# Tuning a minibinder against a bAvd-like domain-containing protein

We started from a 68-residue minibinder, with its strands, a loop and a helix laid against the helices of a bAvd-like domain-containing protein. Every structure and outcome here was computed, by comparing predicted interfaces, and none was measured.

The target sequence: MDNLQLRQRIVRSMIRVSERTANMRKPEKFEYRKHMTAAFMDMLELCIEANRARGSRRAELQNKMDTKLDVLRSLVDTAVSPEDRLISPGLHEIWSKELNEIGRMLGGWKKSNE

The starting binder: SDKTLEVKVEDKDGNLILYIKVIDKDGNVIKEFAWDKKKKKAYEIDKDGTKNPLKMDLVELLDFVLSL

A model of the two together, with the target as the first chain:
């Protein structure tokens, strides 16, 4: 598995947070962007560290990446909820598909450990 | 806009550095920036390679870059 493609996908997704929230007029904009961007940066750092690691250490770091991905899914799901309505259902679908693609790439990488 | 971003991730001994190039419609690099995760510092990079500190966090840097 080409770890470079996963890293590039994570970075691109992080930049899209800024693009997709540029015109958000809700007071929650800055906290939402902060949490999303931080989670992507944490995942990117874990990805780089996992690439250097082997065996059980690599698997542990990859599992931590799964946790960050789950945080991102929760942030996207919460943002579309009736209580928050920070993003449209259309954007939620687009974003969810992108997070699922990252998950698929991570899953493939985890299988290559075996 | 007609501008695109090229982003590269560099790992220098456990330090993550993002390099961001702003590229116009003709393929010219207009501006280049960096984010150093360990130092939590943003930089603008001159054409001669000099790093000039910016007083921005990562979210502010991304907003600034996307506004160009």
């Amino acid at each position: 598995m080409d770890n470079l493609q996963l890293r590039q996908r994570i970075v691109r997704s992080m930049i899209r947070v800024s693009e997709r929230t540029a015109n958000m007029r809700k007071p929650e904009k800055f906290e939402y962007r902060k949490h999303m961007t931080a989670a992507f940066m944490d995942m990117l750092e874990l990805c780089i560290e996992a690439n250097r690691a082997r065996g059980s250490r690599r698997a542990e770091l990859q599992n931590k990446m799964d946790t960050k991905l789950d945080v991102l899914r929760s942030l996207v799901d919460t943002a579309v909820s009736p209580e928050d309505r920070l993003i449209s259902p259309g954007l939620h679908e687009i974003w969810s598909k992108e997070l699922n693609e990252i998950g698929r790439m991570l899953g493939g990488w985890k299988k290559s450990n075996e | 806009s007609d501008k695109t971003l090229e982003v590269k991730v560099e790992d220098k001994d456990g330090n993550l550095i993002l390099y961001i190039k702003v590229i116009d419609k003709d393929g010219n690099v207009i501006k280049e920036f960096a984010w150093d995760k360990k130092k939590k510092k943003a930089y603008e990079i001159d054409k001669d390679g000099t790093k000039n500190p910016l007083k921005m966090d990562l979210v502010e840097l991304l907003d600034f870059v996307l506004s160009l």

The middle of the interface was hydrophobic. The binder's Val7, Val9 and Leu16, on its strands, and Leu58, Val59 and Leu66, on its helix, covered a surface that included the target's Val11, Ile15, Thr37, Met41, Leu44 and Ile48. Salt bridges joined the binder's Asp11, Lys37 and Asp63 to the target's Arg52, Glu45 and Arg33, respectively.

Each variant was built on the best design so far and compared with it. Replacements always refer to binder residues.

## 1. Leu16→Phe

Let's begin on the second strand, where Leu16 rested against the target's Met41, Leu44 and Ile48. The prediction classed Leu16→Phe as affinity-reducing.

The ring kept Ile48 but traded Met41 and Leu44 for the target's Glu45 and Glu49, and the binder's Leu58 lost the target's Met14. Phenylalanine probably fitted this hydrophobic patch poorly and was pushed toward acidic neighbors.

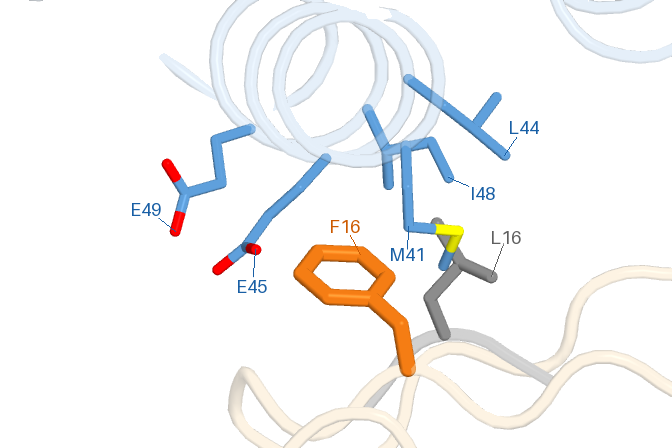
Leu16→Phe, with the old side chain in gray, the new one in orange, and the target's Met41, Leu44, Glu45, Ile48 and Glu49 in blue. Each close-up shows one of several predicted models, with close polar atoms joined by dashes; the text counts only contacts that most of the models share.

## 2. Lys12→Gln

Lys12, on the first strand, had no steady contact with the target. What we modeled here was Lys12→Gln, and it appeared to leave binding unaffected.

Glutamine found no partner either, so this charge seemed to matter little. We stayed with the starting design.

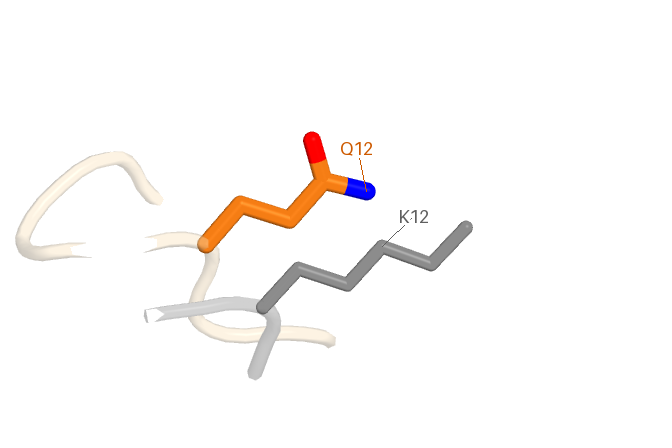
Lys12→Gln, with no target residue close enough to draw.

## 3. Leu66→Tyr

Near the end of the binder's helix, Leu66 lay against the target's Ile15, Ser18 and Glu19. After Leu66→Tyr, the binder was predicted to hold on more loosely than the best design so far.

Tyrosine still touched Ile15 and Glu19, and even hydrogen-bonded to the backbone of Ile15, but it lost Ser18. The new bond apparently did not make up for leucine's closer fit.

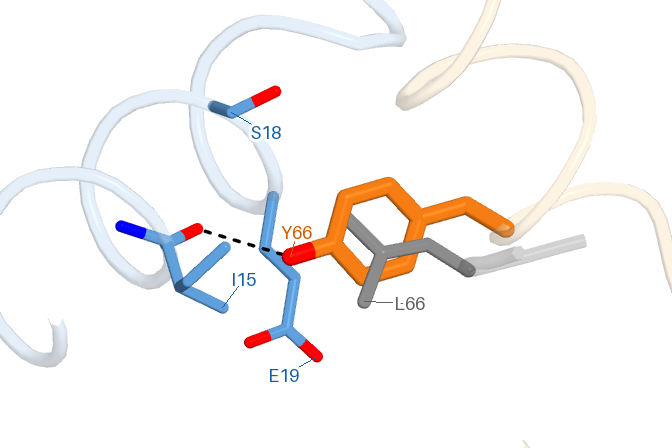
Leu66→Tyr beside the target's Ile15, Ser18 and Glu19.

## 4. Leu58→Trp

Leu58, also on the helix, nestled among the target's Met14, Thr37 and Met41. Leu58→Trp was classed as strongly affinity-reducing in the prediction.

The complex could no longer be placed reliably, so we had no new contacts to read. Most likely, tryptophan's rigid double ring was too large for a space that leucine already filled.

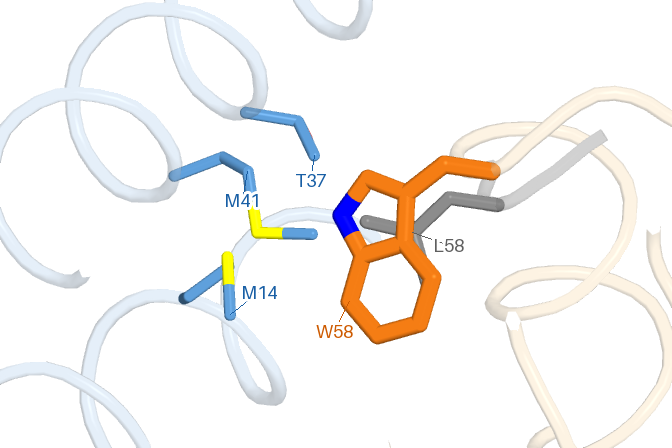
Leu58→Trp among the target's Met14, Thr37 and Met41.

## 5. Asp63→Glu

Asp63 reached from the helix to form a salt bridge with the target's Arg33. The modeled change, Asp63→Glu, appeared to impair binding severely.

No dependable arrangement emerged. Notice that the charge was unchanged and the side chain was just one carbon longer. That suggests the site depended on exact geometry, though we could not see what had gone amiss.

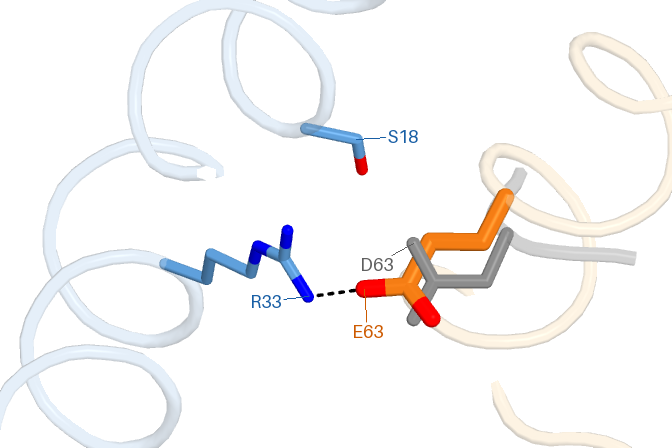
Asp63→Glu near the target's Ser18 and Arg33.

## 6. Leu16→Phe + Leu58→Met + Asp63→Ser

Here Leu16 and Leu58, which shared the target's Met41, changed along with Asp63, the partner of the target's Arg33. After these replacements, the predicted hold was far looser than that of the best design so far.

The binder's position became uncertain. Phe16 had been unfavorable alone, and serine could not form the salt bridge, but we could not divide the loss among the three.

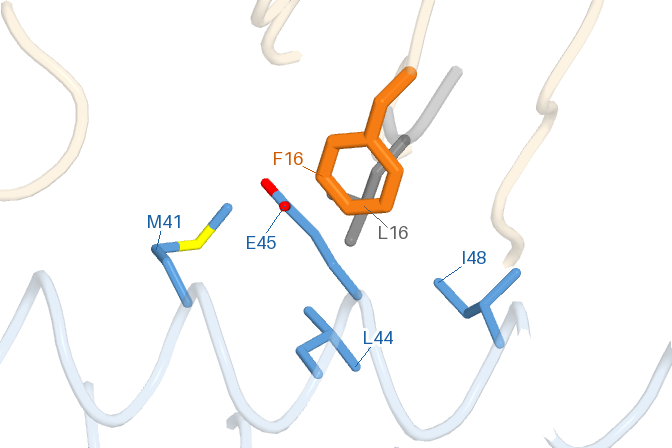
The Leu16→Phe replacement, with the target's Met41, Leu44, Glu45 and Ile48.

## 7. Lys37→Phe

Lys37, in a loop, lay along the target's Met41 and Glu45 and formed a salt bridge with the latter. The computed verdict on Lys37→Phe was a large loss of affinity.

There was no trustworthy model of the complex. Lysine offers both a greasy stem and a charged tip, and phenylalanine presumably left the target's acidic side chain without a partner.

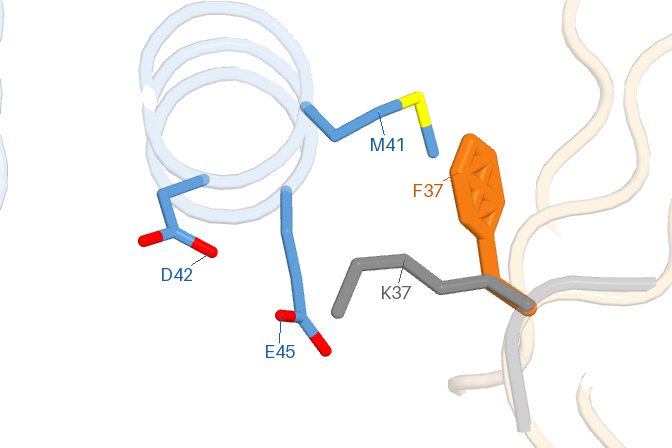
Lys37→Phe, overlaid on the earlier design's pose, with the target's Met41, Asp42 and Glu45.

## 8. Val59→Leu

Back on the helix, Val59 sat against the target's Thr37. We modeled Val59→Leu, and it appeared to weaken binding greatly.

The prediction did not settle on a way for the proteins to meet. Both residues are hydrophobic, so shape was the likelier problem: leucine reaches farther, perhaps too far for this spot.

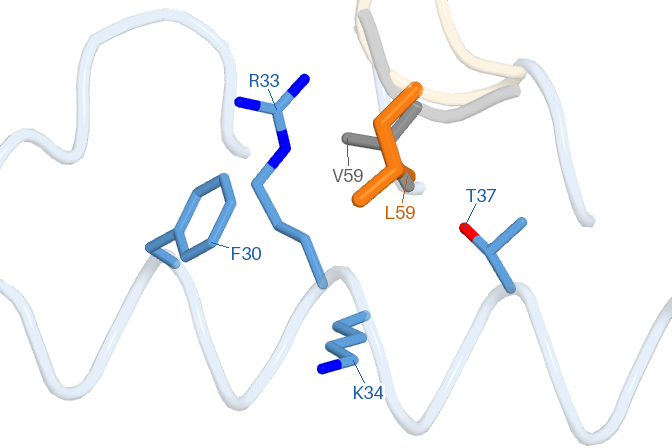
Val59→Leu near the target's Phe30, Arg33, Lys34 and Thr37.

## 9. Lys37→Tyr

We returned to Lys37, with its stem on the target's Met41 and its charge paired with Glu45. After Lys37→Tyr, the binder was expected to grip less tightly than the best design so far.

Tyrosine touched both residues and hydrogen-bonded to the target's Asp42 and Glu45. Its hydroxyl may explain why it fared less badly than phenylalanine, but neutral hydrogen bonds seemed a poor substitute for a positive charge.

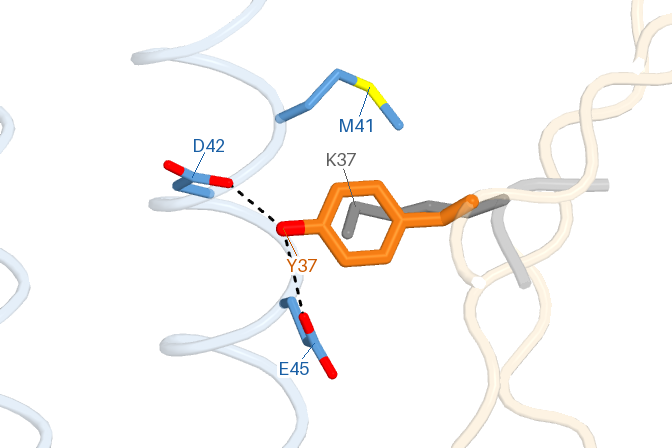
Lys37→Tyr with the target's Met41, Asp42 and Glu45.

## 10. Lys12→Arg + Val59→Thr + Leu62→Asn

Lys12 had no regular partner, Val59 touched the target's Thr37, and Leu62, on the helix, only grazed the target's Ile15 and Ser18. This combination was predicted to be strongly affinity-reducing.

It gave no reliable binding geometry. Making two hydrophobic helix positions polar was a plausible cause, but none of these replacements was tested alone.

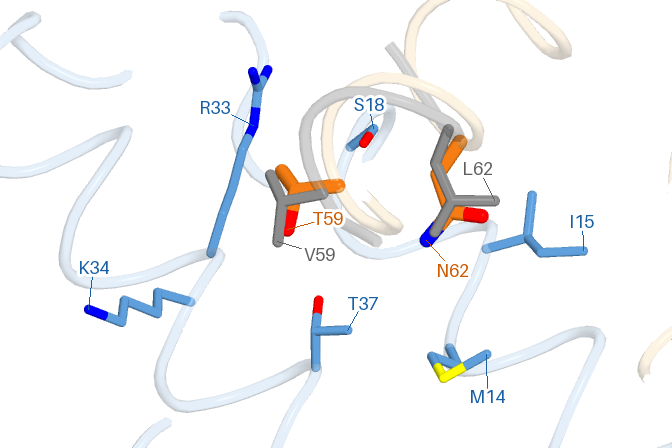
Leu62→Asn and Val59→Thr, with the target's Met14, Ile15, Ser18, Arg33, Lys34 and Thr37.

## 11. Leu62→Ser

This time only Leu62 changed, the residue that brushed the target's Ile15 and Ser18. In the model, Leu62→Ser appeared to impair binding severely.

The binder could not be positioned with confidence. Such light contacts hardly explained so large an effect. Leucine may have supported the helix against the rest of the binder, a job that a small polar residue would do poorly.

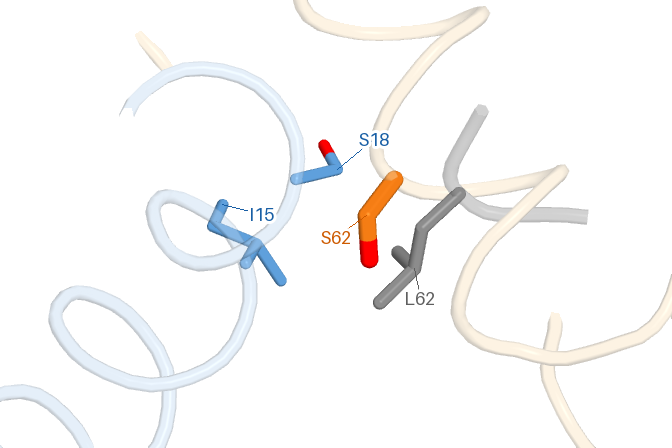
Leu62→Ser near the target's Ile15 and Ser18.

## 12. Trp35→Phe

On the third strand, Trp35 made only glancing contact with the target's Met41. After Trp35→Phe, the binder was predicted to hold on more tightly than the best design so far, and we carried this variant forward.

Phenylalanine made no steady target contact here, so the contacts did not explain the gain. Perhaps the smaller ring let neighboring side chains settle more comfortably.

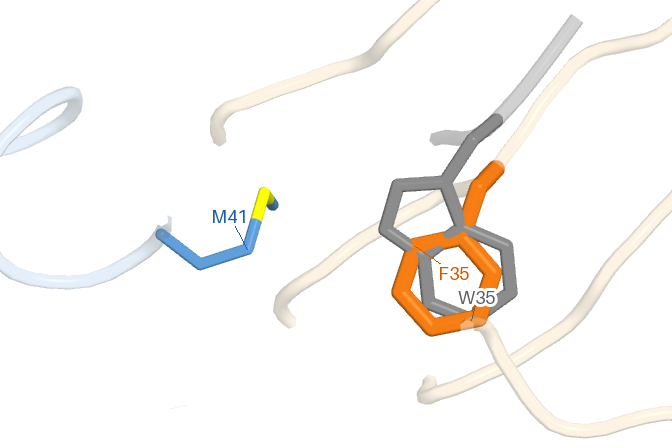
Trp35→Phe beside the target's Met41.

## 13. Asp11→Glu

Asp11, on the first strand, leaned on the target's Ile48 and Arg52 and formed a salt bridge with that arginine. The prediction classed Asp11→Glu as affinity-neutral, so aspartate stayed.

Glutamate preserved those contacts and added a backbone hydrogen bond with Arg52. Compare position 63: the same lengthening was tolerated here, possibly because this pair had more room to adjust.

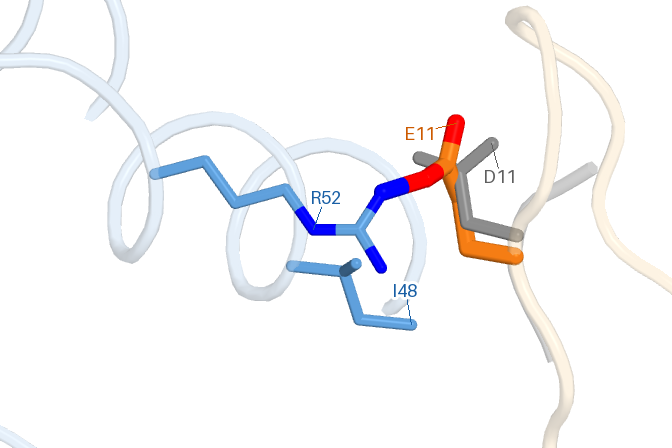
Asp11→Glu with the target's Ile48 and Arg52.

## 14. Val7→Leu

In the best design so far, Val7 on the first strand rested on the target's Val11. What we modeled was Val7→Leu, and it appeared to impair binding.

Leucine reached the target's Arg12 and Ile15 as well, but the binder's Val9 lost the target's Ile48. The longer side chain may have nudged the strand out of place. Touching more residues did not guarantee a better fit.

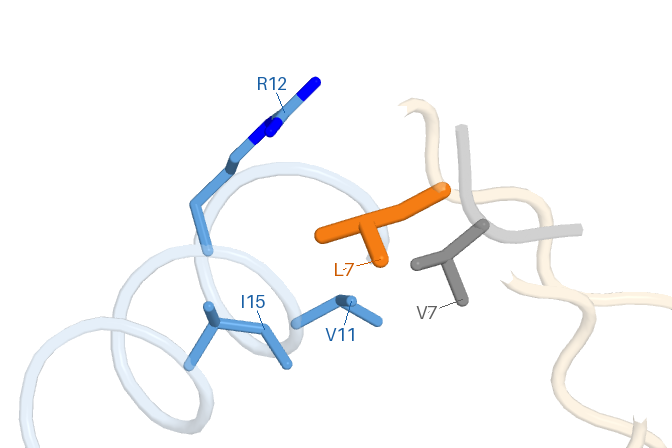
Val7→Leu against the target's Val11, Arg12 and Ile15.

## 15. Ile30→Val

Ile30, on the third strand, had no lasting contact with the target. After Ile30→Val, the predicted hold was about as tight as before.

Valine stayed clear of the target too, so trimming a methyl group here seemed to matter little. We kept isoleucine.

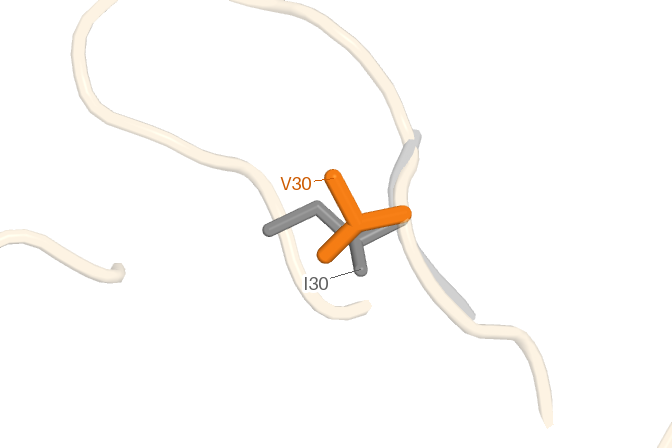
Ile30→Val, with no target residue near enough to show.

## 16. Leu5→Met

Leu5, early in the first strand, just skimmed the target's Ile15. Leu5→Met came out as affinity-neutral in the prediction and was not kept.

The flexible methionine settled onto Ile15, while the binder's Leu66 lost its contact with that same residue. The gain and the loss may simply have canceled.

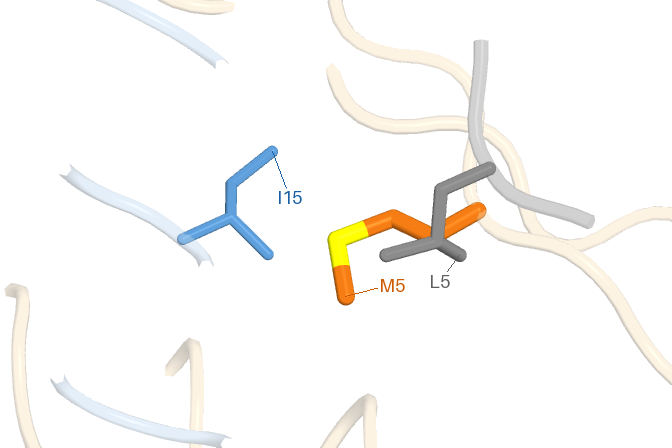
Leu5→Met beside the target's Ile15.

## 17. Val7→Pro

We came back to Val7, still resting on the target's Val11. The modeled replacement, Val7→Pro, appeared to enhance binding, and this became the best design so far.

Proline touched the target's Val11, Arg12 and Ile15. The binder's Val9 gained Val11, although Leu66 lost Ile15. Leucine at position 7 had reached the same residues and fared worse, so the difference probably lay in proline's compact ring or the backbone shape it imposed. Proline often disrupts strands, so I would not generalize from this.

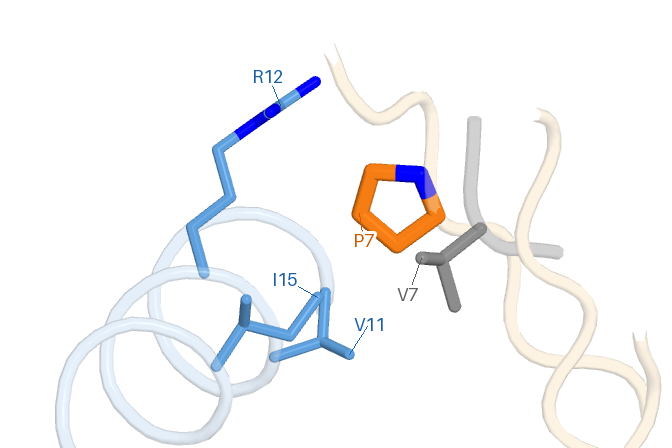
Val7→Pro against the target's Val11, Arg12 and Ile15.

## 18. Phe64→Leu

Phe64 sat on the helix without steadily touching the target. After Phe64→Leu, the binder was expected to hold on about as tightly as the best design so far.

Leucine made no regular contact either, and the binder's Val9 slipped off the target's Val11 at no evident cost. Phenylalanine stayed.

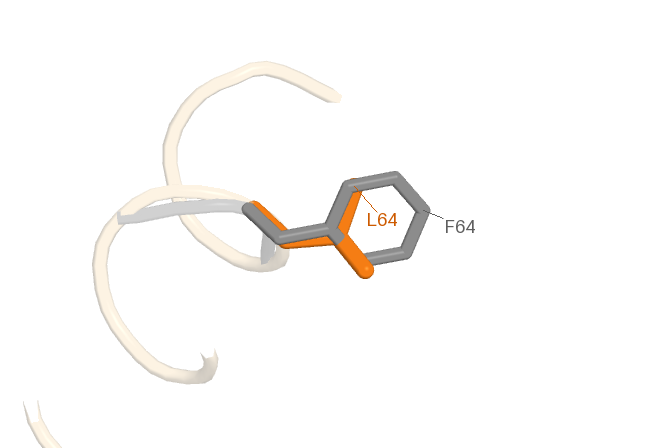
Phe64→Leu, with no target residue within drawing range.

## 19. Asp2→Asn + Lys37→Arg + Ala42→Ser

Neither Asp2, in a loop, nor Ala42, on the fourth strand, had a steady target partner. Lys37 by now lay on the target's Met41 and Glu45, with salt bridges to Asp42 and Glu45. The prediction classed this combination as affinity-enhancing, and we kept all three replacements.

Arginine retained Met41 and both salt bridges, though it no longer lay against Glu45, while Asn2 and Ser42 stayed off the target. Elsewhere, the binder's Leu5 settled onto the target's Ile15, and Pro7 gained a backbone hydrogen bond with the target's Gln8. Arginine's broad charged tip might suit the paired acids, but no variant isolated its contribution.

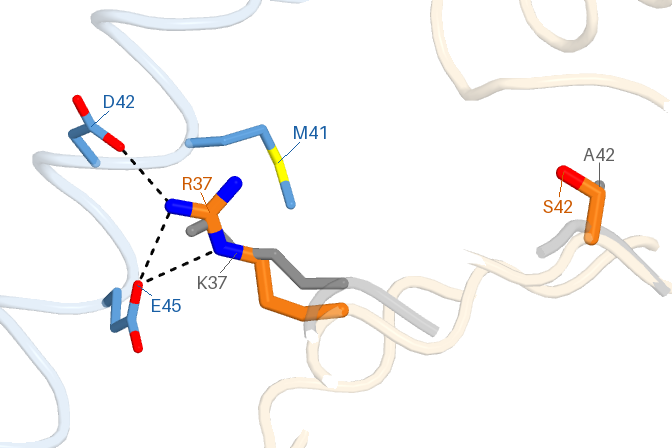
Lys37→Arg and Ala42→Ser, with the target's Met41, Asp42 and Glu45.

## What this target wants from a binder

That last variant was the best overall, carrying Asp2→Asn + Val7→Pro + Trp35→Phe + Lys37→Arg + Ala42→Ser. It was predicted to bind far better than the starting design, with a confidently modeled interface.

The final binder: SNKTLEPKVEDKDGNLILYIKVIDKDGNVIKEFAFDRKKKKSYEIDKDGTKNPLKMDLVELLDFVLSL

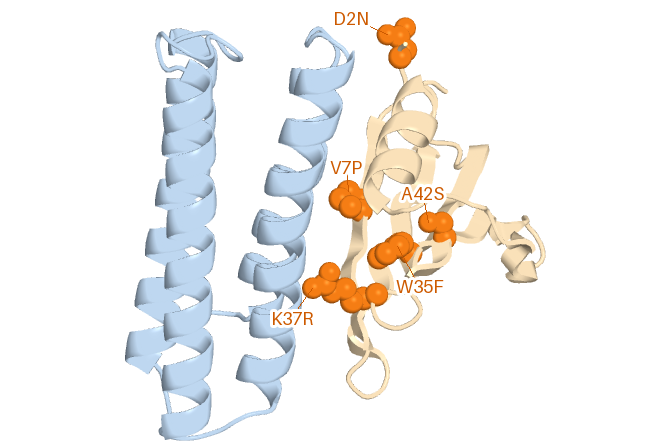
The final complex, with the target in pale blue, the binder in pale orange, and side chains that differ from the start as orange spheres.

So what did the predictions favor? First, modestly sized hydrophobic side chains over the target's helices. On the binder's strands, that meant Pro7 and Val9 around the target's Val11, and Leu16 on the patch formed by Met41, Leu44 and Ile48. Phenylalanine was preferred to tryptophan at binder position 35, and it ended up against the target's Met41. On the binder's helix, Leu58 and Val59 covered the target's Thr37, Leu66 lay on Ser18 and Glu19, and Leu62 mattered despite its light contact.

Second, they favored complementary charges around that core: a positive residue at binder position 37 for the target's Asp42 and Glu45, either acid at position 11 for Arg52, and aspartate rather than glutamate at position 63 for Arg33. Binder positions 12, 30 and 64, which made no steady contact, tolerated the single replacements tried.

The predictions argued against bulkier side chains at binder positions 16, 58, 59 and 66, leucine at 7, an aromatic ring in place of the charge at 37, and a small polar residue at 62. On this surface, they favored close fit and paired charges over added bulk.